Interviewer: What surface does the binder cover?

Designer: A mostly helical face of Cmr5, a bacterial protein of the CRISPR type III-B/RAMP module, where nonpolar side chains lie among arginines and polar groups. Every structure and binding effect here is computed from models, not measured.

Interviewer: The target sequence is: MSPESRKAVARKAAIRRWTRVRFGAAGFGVLRLPGGEAIDAGLAALAGGEETIESLLVSLAAPRLKREGVPIPRELFPNANSRLYRLLGRTSGDMAHARYLAWLRQATSFADACASARLTRGKNA

The starting 65-residue minibinder is: MTREELIRIARNMSARELFSYMSEYFPKDELDDVRFDVLARSDWPPSKSDMEELDELIEEYLEEN

Predicted structure:
């Protein structure tokens, strides 16, 4: 395993630990939050430096996700909005605009669900 | 103007109009967050070119000295 691969593994483990501390589970998909699997994938890809639909979505939504306590890596993809649209254009053709909007709604639904879950946990904890 | 009011009316705006409201009513350090909320919670942008124009306007504004 290369030094870069070891750093990526360590960053992914740190994200899972923070998620467990803040939300009671090692991943958002395990919590069944809407969009949770996409955010899990995005955080993992971002920690590994991989440009994917999900890592660009997390980069684009980072200010909102940080407000919800999501552990966002410091280094994000710049120009994430344009990069996401271009990536979807390559993979979805005429459906790119519709898929772009659908992905944005997943991130928003996730952030709203995190806010509700944190409030409920804080009260009950 | 509040963020919720902007989201409600954004669908009828050009990219330049939307940017004008964003830069007038919100500080620079909130613009990425406001853009995300508009993109995610309204029917804006109507096209790829509208999205690209708004991104360019914001980019230039945040980079001005």
């Amino acid at each position: 395993m290369s030094p870069e691969s070891r750093k990526a593994v360590a960053r992914k483990a740190a994200i899972r630990r923070w998620t467990r501390v803040r939300f009671g589970a090692a991943g958002f998909g395990v919590l069944r939050l809407p969009g949770g699997e996409a955010i899990d994938a995005g955080l993992a890809a971002l920690a590994g430096g991989e440009e994917t639909i999900e890592s660009l979505l997390v980069s684009l939504a980072a200010p909102r996700l940080k407000r919800e306590g999501v552990p966002i890596p410091r280094e994000l993809f710049p120009n994430a909005n344009s990069r996401l649209y271009r990536l979807l254009g390559r993979t979805s053709g005429d459906m790119a605009h519709a898929r772009y909007l659908a992905w944005l709604r997943q991130a928003t639904s996730f952030a709203d669900a995190c806010a509700s879950a944190r409030l409920t946990r804080g009260k009950n904890a | 103007m509040t963020r919720e009011e902007l989201i409600r009316i954004a669908r009828n705006m050009s990219a330049r109009e939307l940017f004008s409201y964003m830069s007038e009513y919100f500080p620079k350090d909130e613009l990425d967050d406001v853009r995300f909320d508009v993109l995610a919670r309204s029917d804006w942008p109507p096209s790829k070119s509208d999205m690209e124009e708004l991104d360019e306007l914001i980019e230039e504004y945040l980079e001005e000295n």

What does D33N+P46K do to the binder?

Designer: Asp33, in helix 3, touches target Pro63 and forms a salt bridge with Arg67; loop residue Pro46 grazes target His97. Predicted binding is unchanged, so the start remains the baseline, our best design so far. Asn33 hydrogen-bonds to Arg67, perhaps replacing the charge pair, while Lys46 stays peripheral.

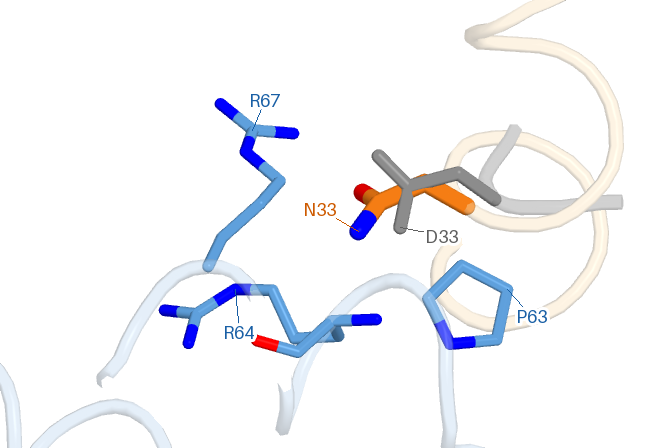
D33N beside target Pro63, Arg64 and Arg67, with the old side chain gray, the new one orange and target residues blue. Throughout, dashed lines are the polar contacts of just the one model drawn; the discussion ignores those that don't recur across predictions.

Interviewer: And F36W+K48Y?

Designer: Phe36, in helix 3, nestles among target Leu60, Ala61, Arg64, Leu104 and Ala107; Lys48, in helix 4, lies against target Tyr85. The pair is predicted to bind worse, and no reliable pose emerges. Tryptophan may overfill that patch, though either swap could be responsible.

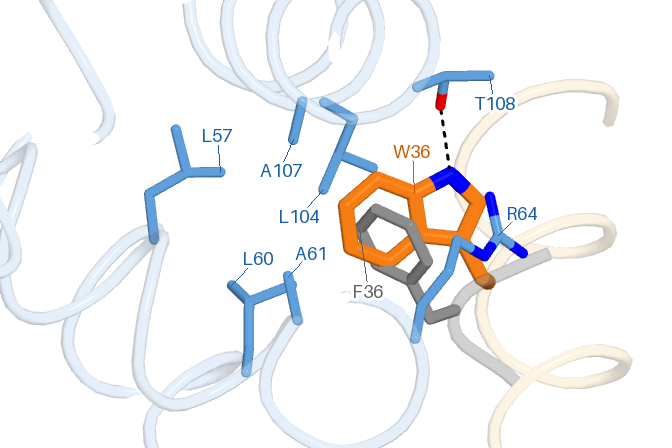
F36W amid target Leu60, Ala61, Arg64, Leu104 and Ala107.

Interviewer: What about R35S+F36R?

Designer: Arg35 only brushes target Asn81, while Phe36 fills that largely nonpolar patch. The prediction is worse binding, with uncertain placement. A positive charge among leucines and beside target Arg64 is plausibly costly, but this round doesn't isolate it.

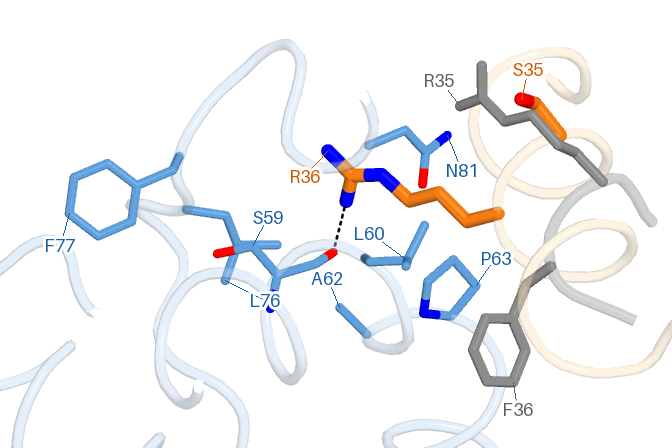
F36R and R35S with target Leu60, Pro63, Phe77 and Asn81.

Interviewer: How does F36Y+K48G fare?

Designer: It alters the ring near target Leu60 and removes the side chain against Tyr85. Predicted binding holds level. Tyr36 leaves target Leu104 and Ala107 but hydrogen-bonds to Thr108, and Gly48 scarcely reaches Tyr85. Binder Arg41 and Asp55 also lose contacts, so gains and losses may cancel.

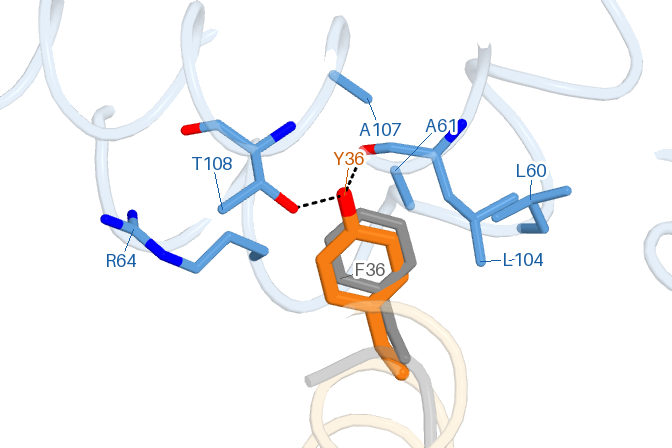
F36Y near target Leu60, Arg64, Leu104 and Thr108.

Interviewer: Take A40W+D55Y.

Designer: Ala40, in helix 3, rests on target Leu104 and makes a backbone hydrogen bond with Arg105. Asp55, in helix 4, hydrogen-bonds to target Asn81. This design is predicted to bind worse and has no dependable pose. Either large ring could crowd a close approach.

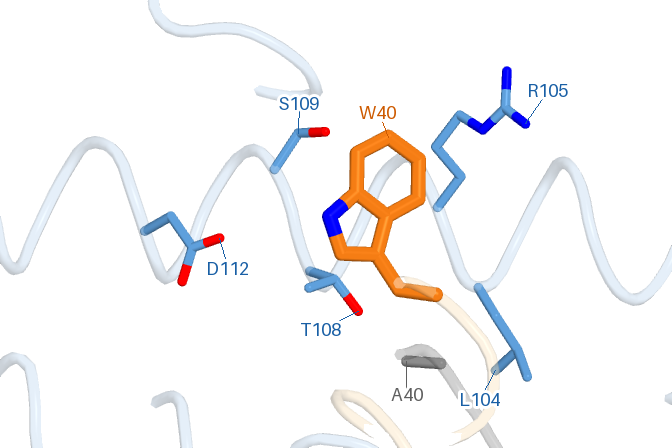
A40W near target Leu104, Arg105 and Thr108.

Interviewer: And S47T+D55E?

Designer: Loop residue Ser47 skims target Tyr85 and His97, and Asp55 holds Asn81. Worse binding is predicted, without a settled pose. Glutamate keeps the charge but may overshoot its partner; threonine's extra branch could also matter.

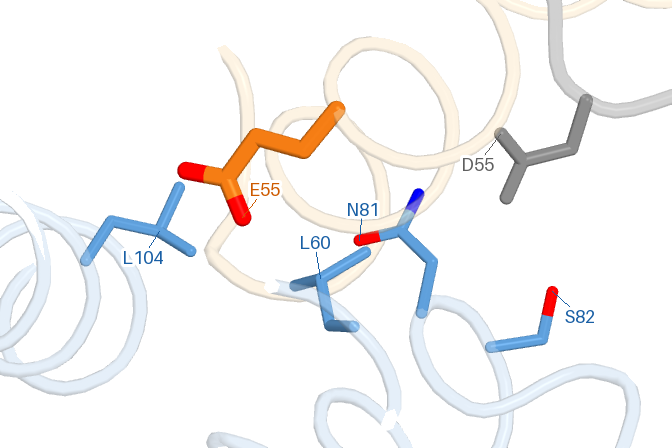
D55E laid onto the baseline's pose, with target Leu60, Asn81, Ser82 and Leu104.

Interviewer: What does D33V do?

Designer: It removes the acid paired with target Arg67. Predicted binding barely moves. Val33 leans on Pro63 and Arg67, and binder Glu52 gains a salt bridge with target Arg86, while Arg41 and Pro45 lose contacts. As with asparagine, the original bridge looks dispensable.

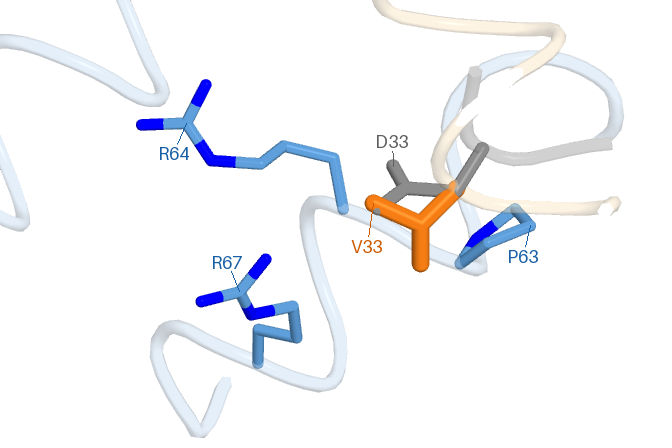
D33V beside target Pro63, Arg64 and Arg67.

Interviewer: And F36M?

Designer: That takes away the ring between target Leu60 and Leu104. The design is predicted to bind about as well. Met36 touches target Ala61, Arg64 and Thr108, and binder Asp33 gains a bridge to Arg64. A flexible nonpolar chain apparently suffices.

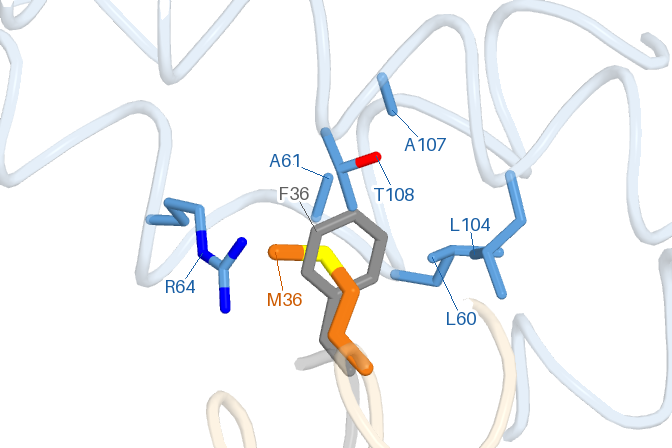
F36M among target Leu60, Ala61, Arg64, Leu104 and Thr108.

Interviewer: What happens with A40F+S47L?

Designer: Ala40 sits against target Leu104, with Ser47 at the fringe of Tyr85 and His97. Binding is predicted to be worse, and the pose is unresolved. Again a ring at position 40 may lack room, although leucine could share the blame.

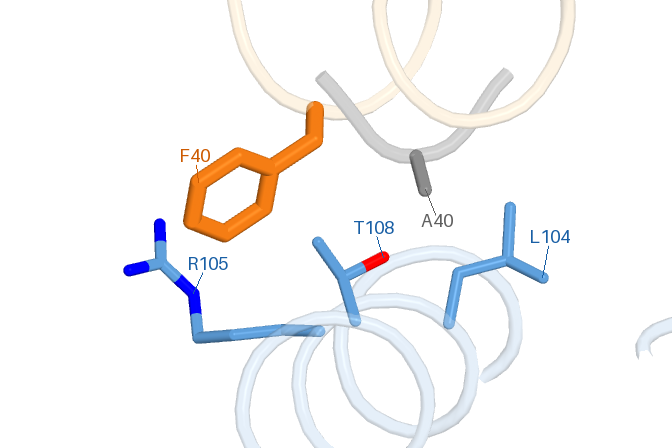
A40F near target Leu104, Arg105 and Thr108.

Interviewer: How about S47R+E59S?

Designer: Both old residues make glancing contact, Ser47 with target Tyr85 and His97, Glu59 with Asn79. Predicted binding is similar, though the model cannot place this variant reliably. That leaves the result doubtful and no contacts to explain it.

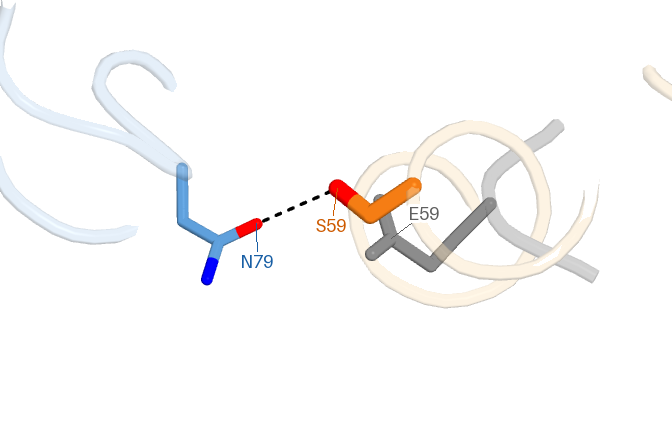
E59S beside target Asn79.

Interviewer: And K48H?

Designer: Lys48 lies along target Tyr85. No real change in binding is predicted. His48 meets the same ring, seemingly an even trade, and the start is still the baseline.

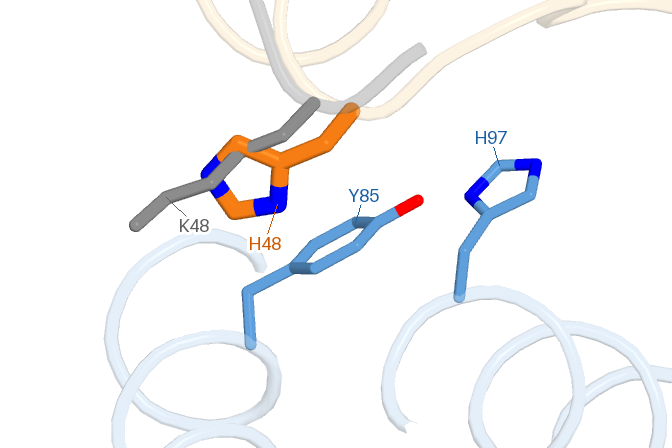
K48H with target Tyr85 and His97.

Interviewer: What comes of R41E+I58V?

Designer: Arg41, in helix 3, touches target Thr108; Ile58, in helix 4, has no stable target contact. This pair is predicted to bind better and becomes the baseline. Neither new residue engages the target steadily, but binder Leu39 now meets Asn81, Glu52 bridges to Arg86, and Asp55 hydrogen-bonds to the Ser82 backbone. Pro45 loses its bond to target His97. Removing positive charge near target Arg105 may help the binder settle, though neither swap is tested alone.

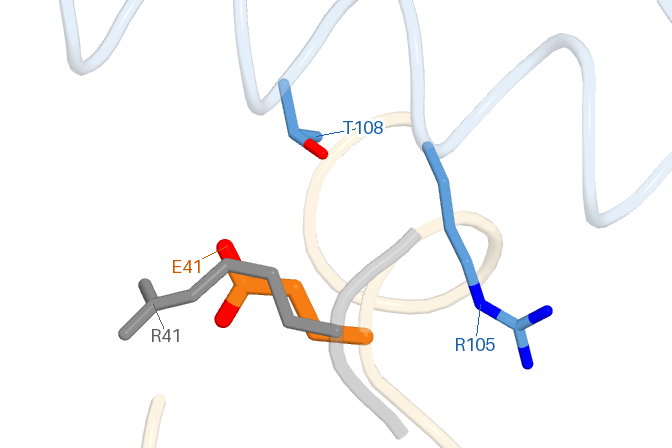
R41E near target Arg105 and Thr108.

Interviewer: What of K48L?

Designer: It replaces the lysine against target Tyr85. The prediction is better binding, so leucine joins the baseline. Leu48 contacts both Tyr85 and Arg86. Its compact nonpolar chain probably suits the ring and the arginine's hydrocarbon stem, with a reach that histidine and glycine don't show.

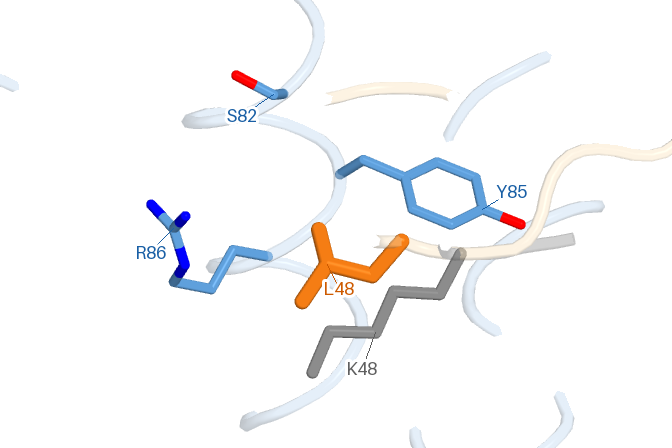
K48L beside target Ser82, Tyr85 and Arg86.

Interviewer: And D32I+P45N?

Designer: Asp32, in helix 3, sits on target Pro63, while loop residue Pro45 now has no lasting contact. The design is predicted to bind far better, and both swaps carry forward. Ile32 covers Pro63, likely a better match than an acid for that nonpolar ring. Asn45 grazes target Tyr85 and His97, and binder Asp33 leaves Pro63 and gains a bridge to Arg64. The swaps share the credit.

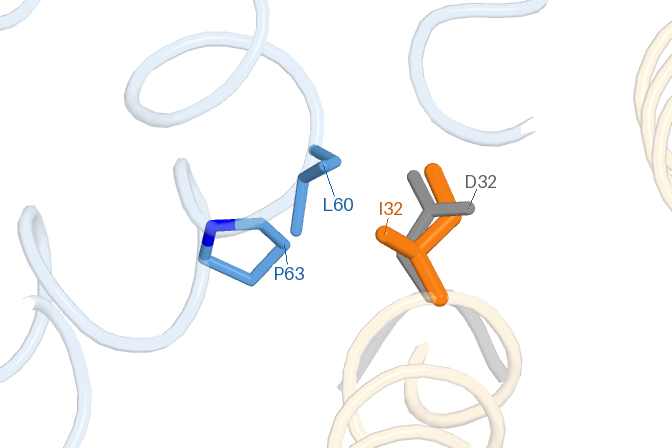
D32I beside target Leu60 and Pro63.

Interviewer: What does S47D do?

Designer: Ser47 now just brushes target Tyr85. Predicted binding stays about level, so serine remains. Asp47 is equally marginal, which may explain it, although binder Asp55 gains a hydrogen bond to target Asn81.

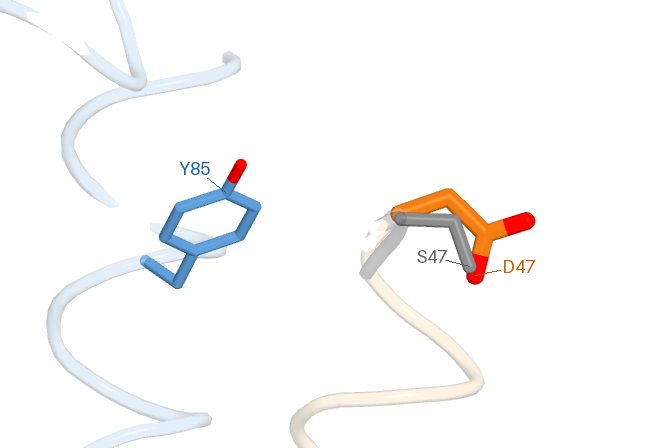
S47D near target Tyr85.

Interviewer: And R35L+S47W?

Designer: Arg35 and Ser47 lightly touch target Asn81 and Tyr85, respectively. The variant is predicted to bind far worse, with no trustworthy pose. Such faint contacts don't explain so large a drop; a disturbed binder shape is one possibility.

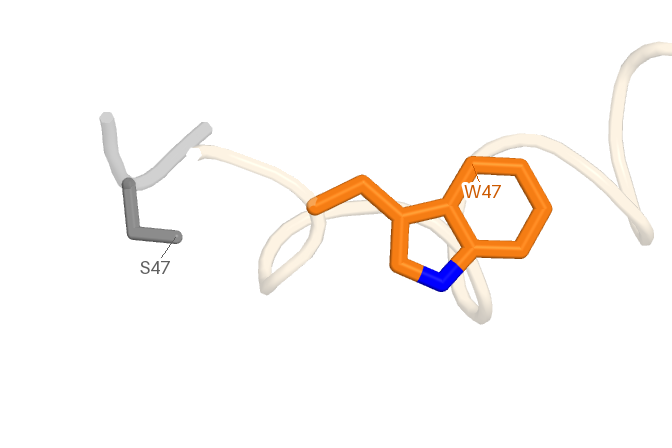
S47W laid onto the baseline's pose, with no target residue close enough to draw.

Interviewer: How does D37R+S47T turn out?

Designer: Asp37, in helix 3, forms a salt bridge with target Arg64, and Ser47 skirts Tyr85. Worse binding is predicted. Arg37 finds no steady partner, binder Asp33 also loses its Arg64 bridge, and Thr47 remains marginal. Charge repulsion is the likely cause, though threonine appears in both this and an earlier setback.

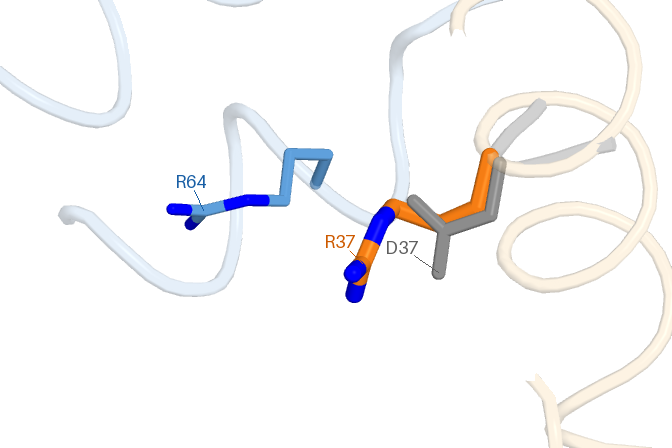
D37R beside target Arg64.

Interviewer: Which design is best overall?

Designer: The one carrying D32I+R41E+P45N+K48L+I58V. It is predicted to bind far better than the start, with a confidently modelled interface.

Its sequence is: MTREELIRIARNMSARELFSYMSEYFPKDELIDVRFDVLAESDWNPSLSDMEELDELVEEYLEEN

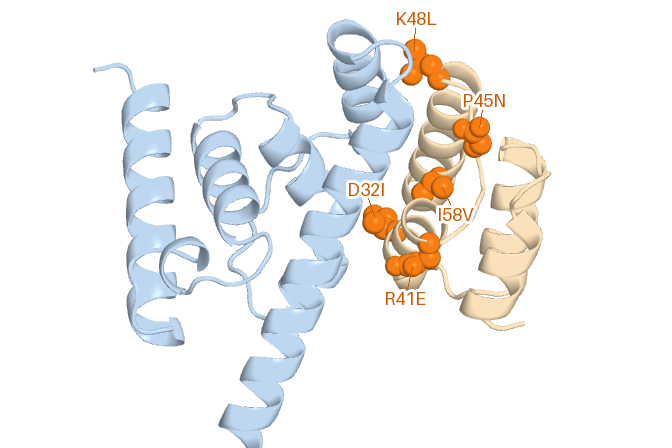
The final complex, with the target pale blue, the binder pale orange and side chains that differ from the start as orange spheres.

Interviewer: What does this target want from a binder?

Designer: The predictions favor nonpolar side chains of fitting size: binder Ile32 on target Pro63, Phe36 between Leu60 and Leu104, a small Ala40 against Leu104, and Leu48 on Tyr85 and Arg86, with Met51 also on Tyr85. Leu48 is the only gain traced to a single swap, and position 36 also tolerates methionine or tyrosine.

Around these, they favor binder acids: Asp37 facing target Arg64, Glu52 facing Arg86, and a short Asp55 bonding to Asn81 and Ser82. Position 33 is more forgiving, at least in the starting design.

They discourage arginine at binder positions 36 and 37, tryptophan at 36 or 47, rings at 40 and longer side chains at 55, though each of those warnings comes from paired swaps.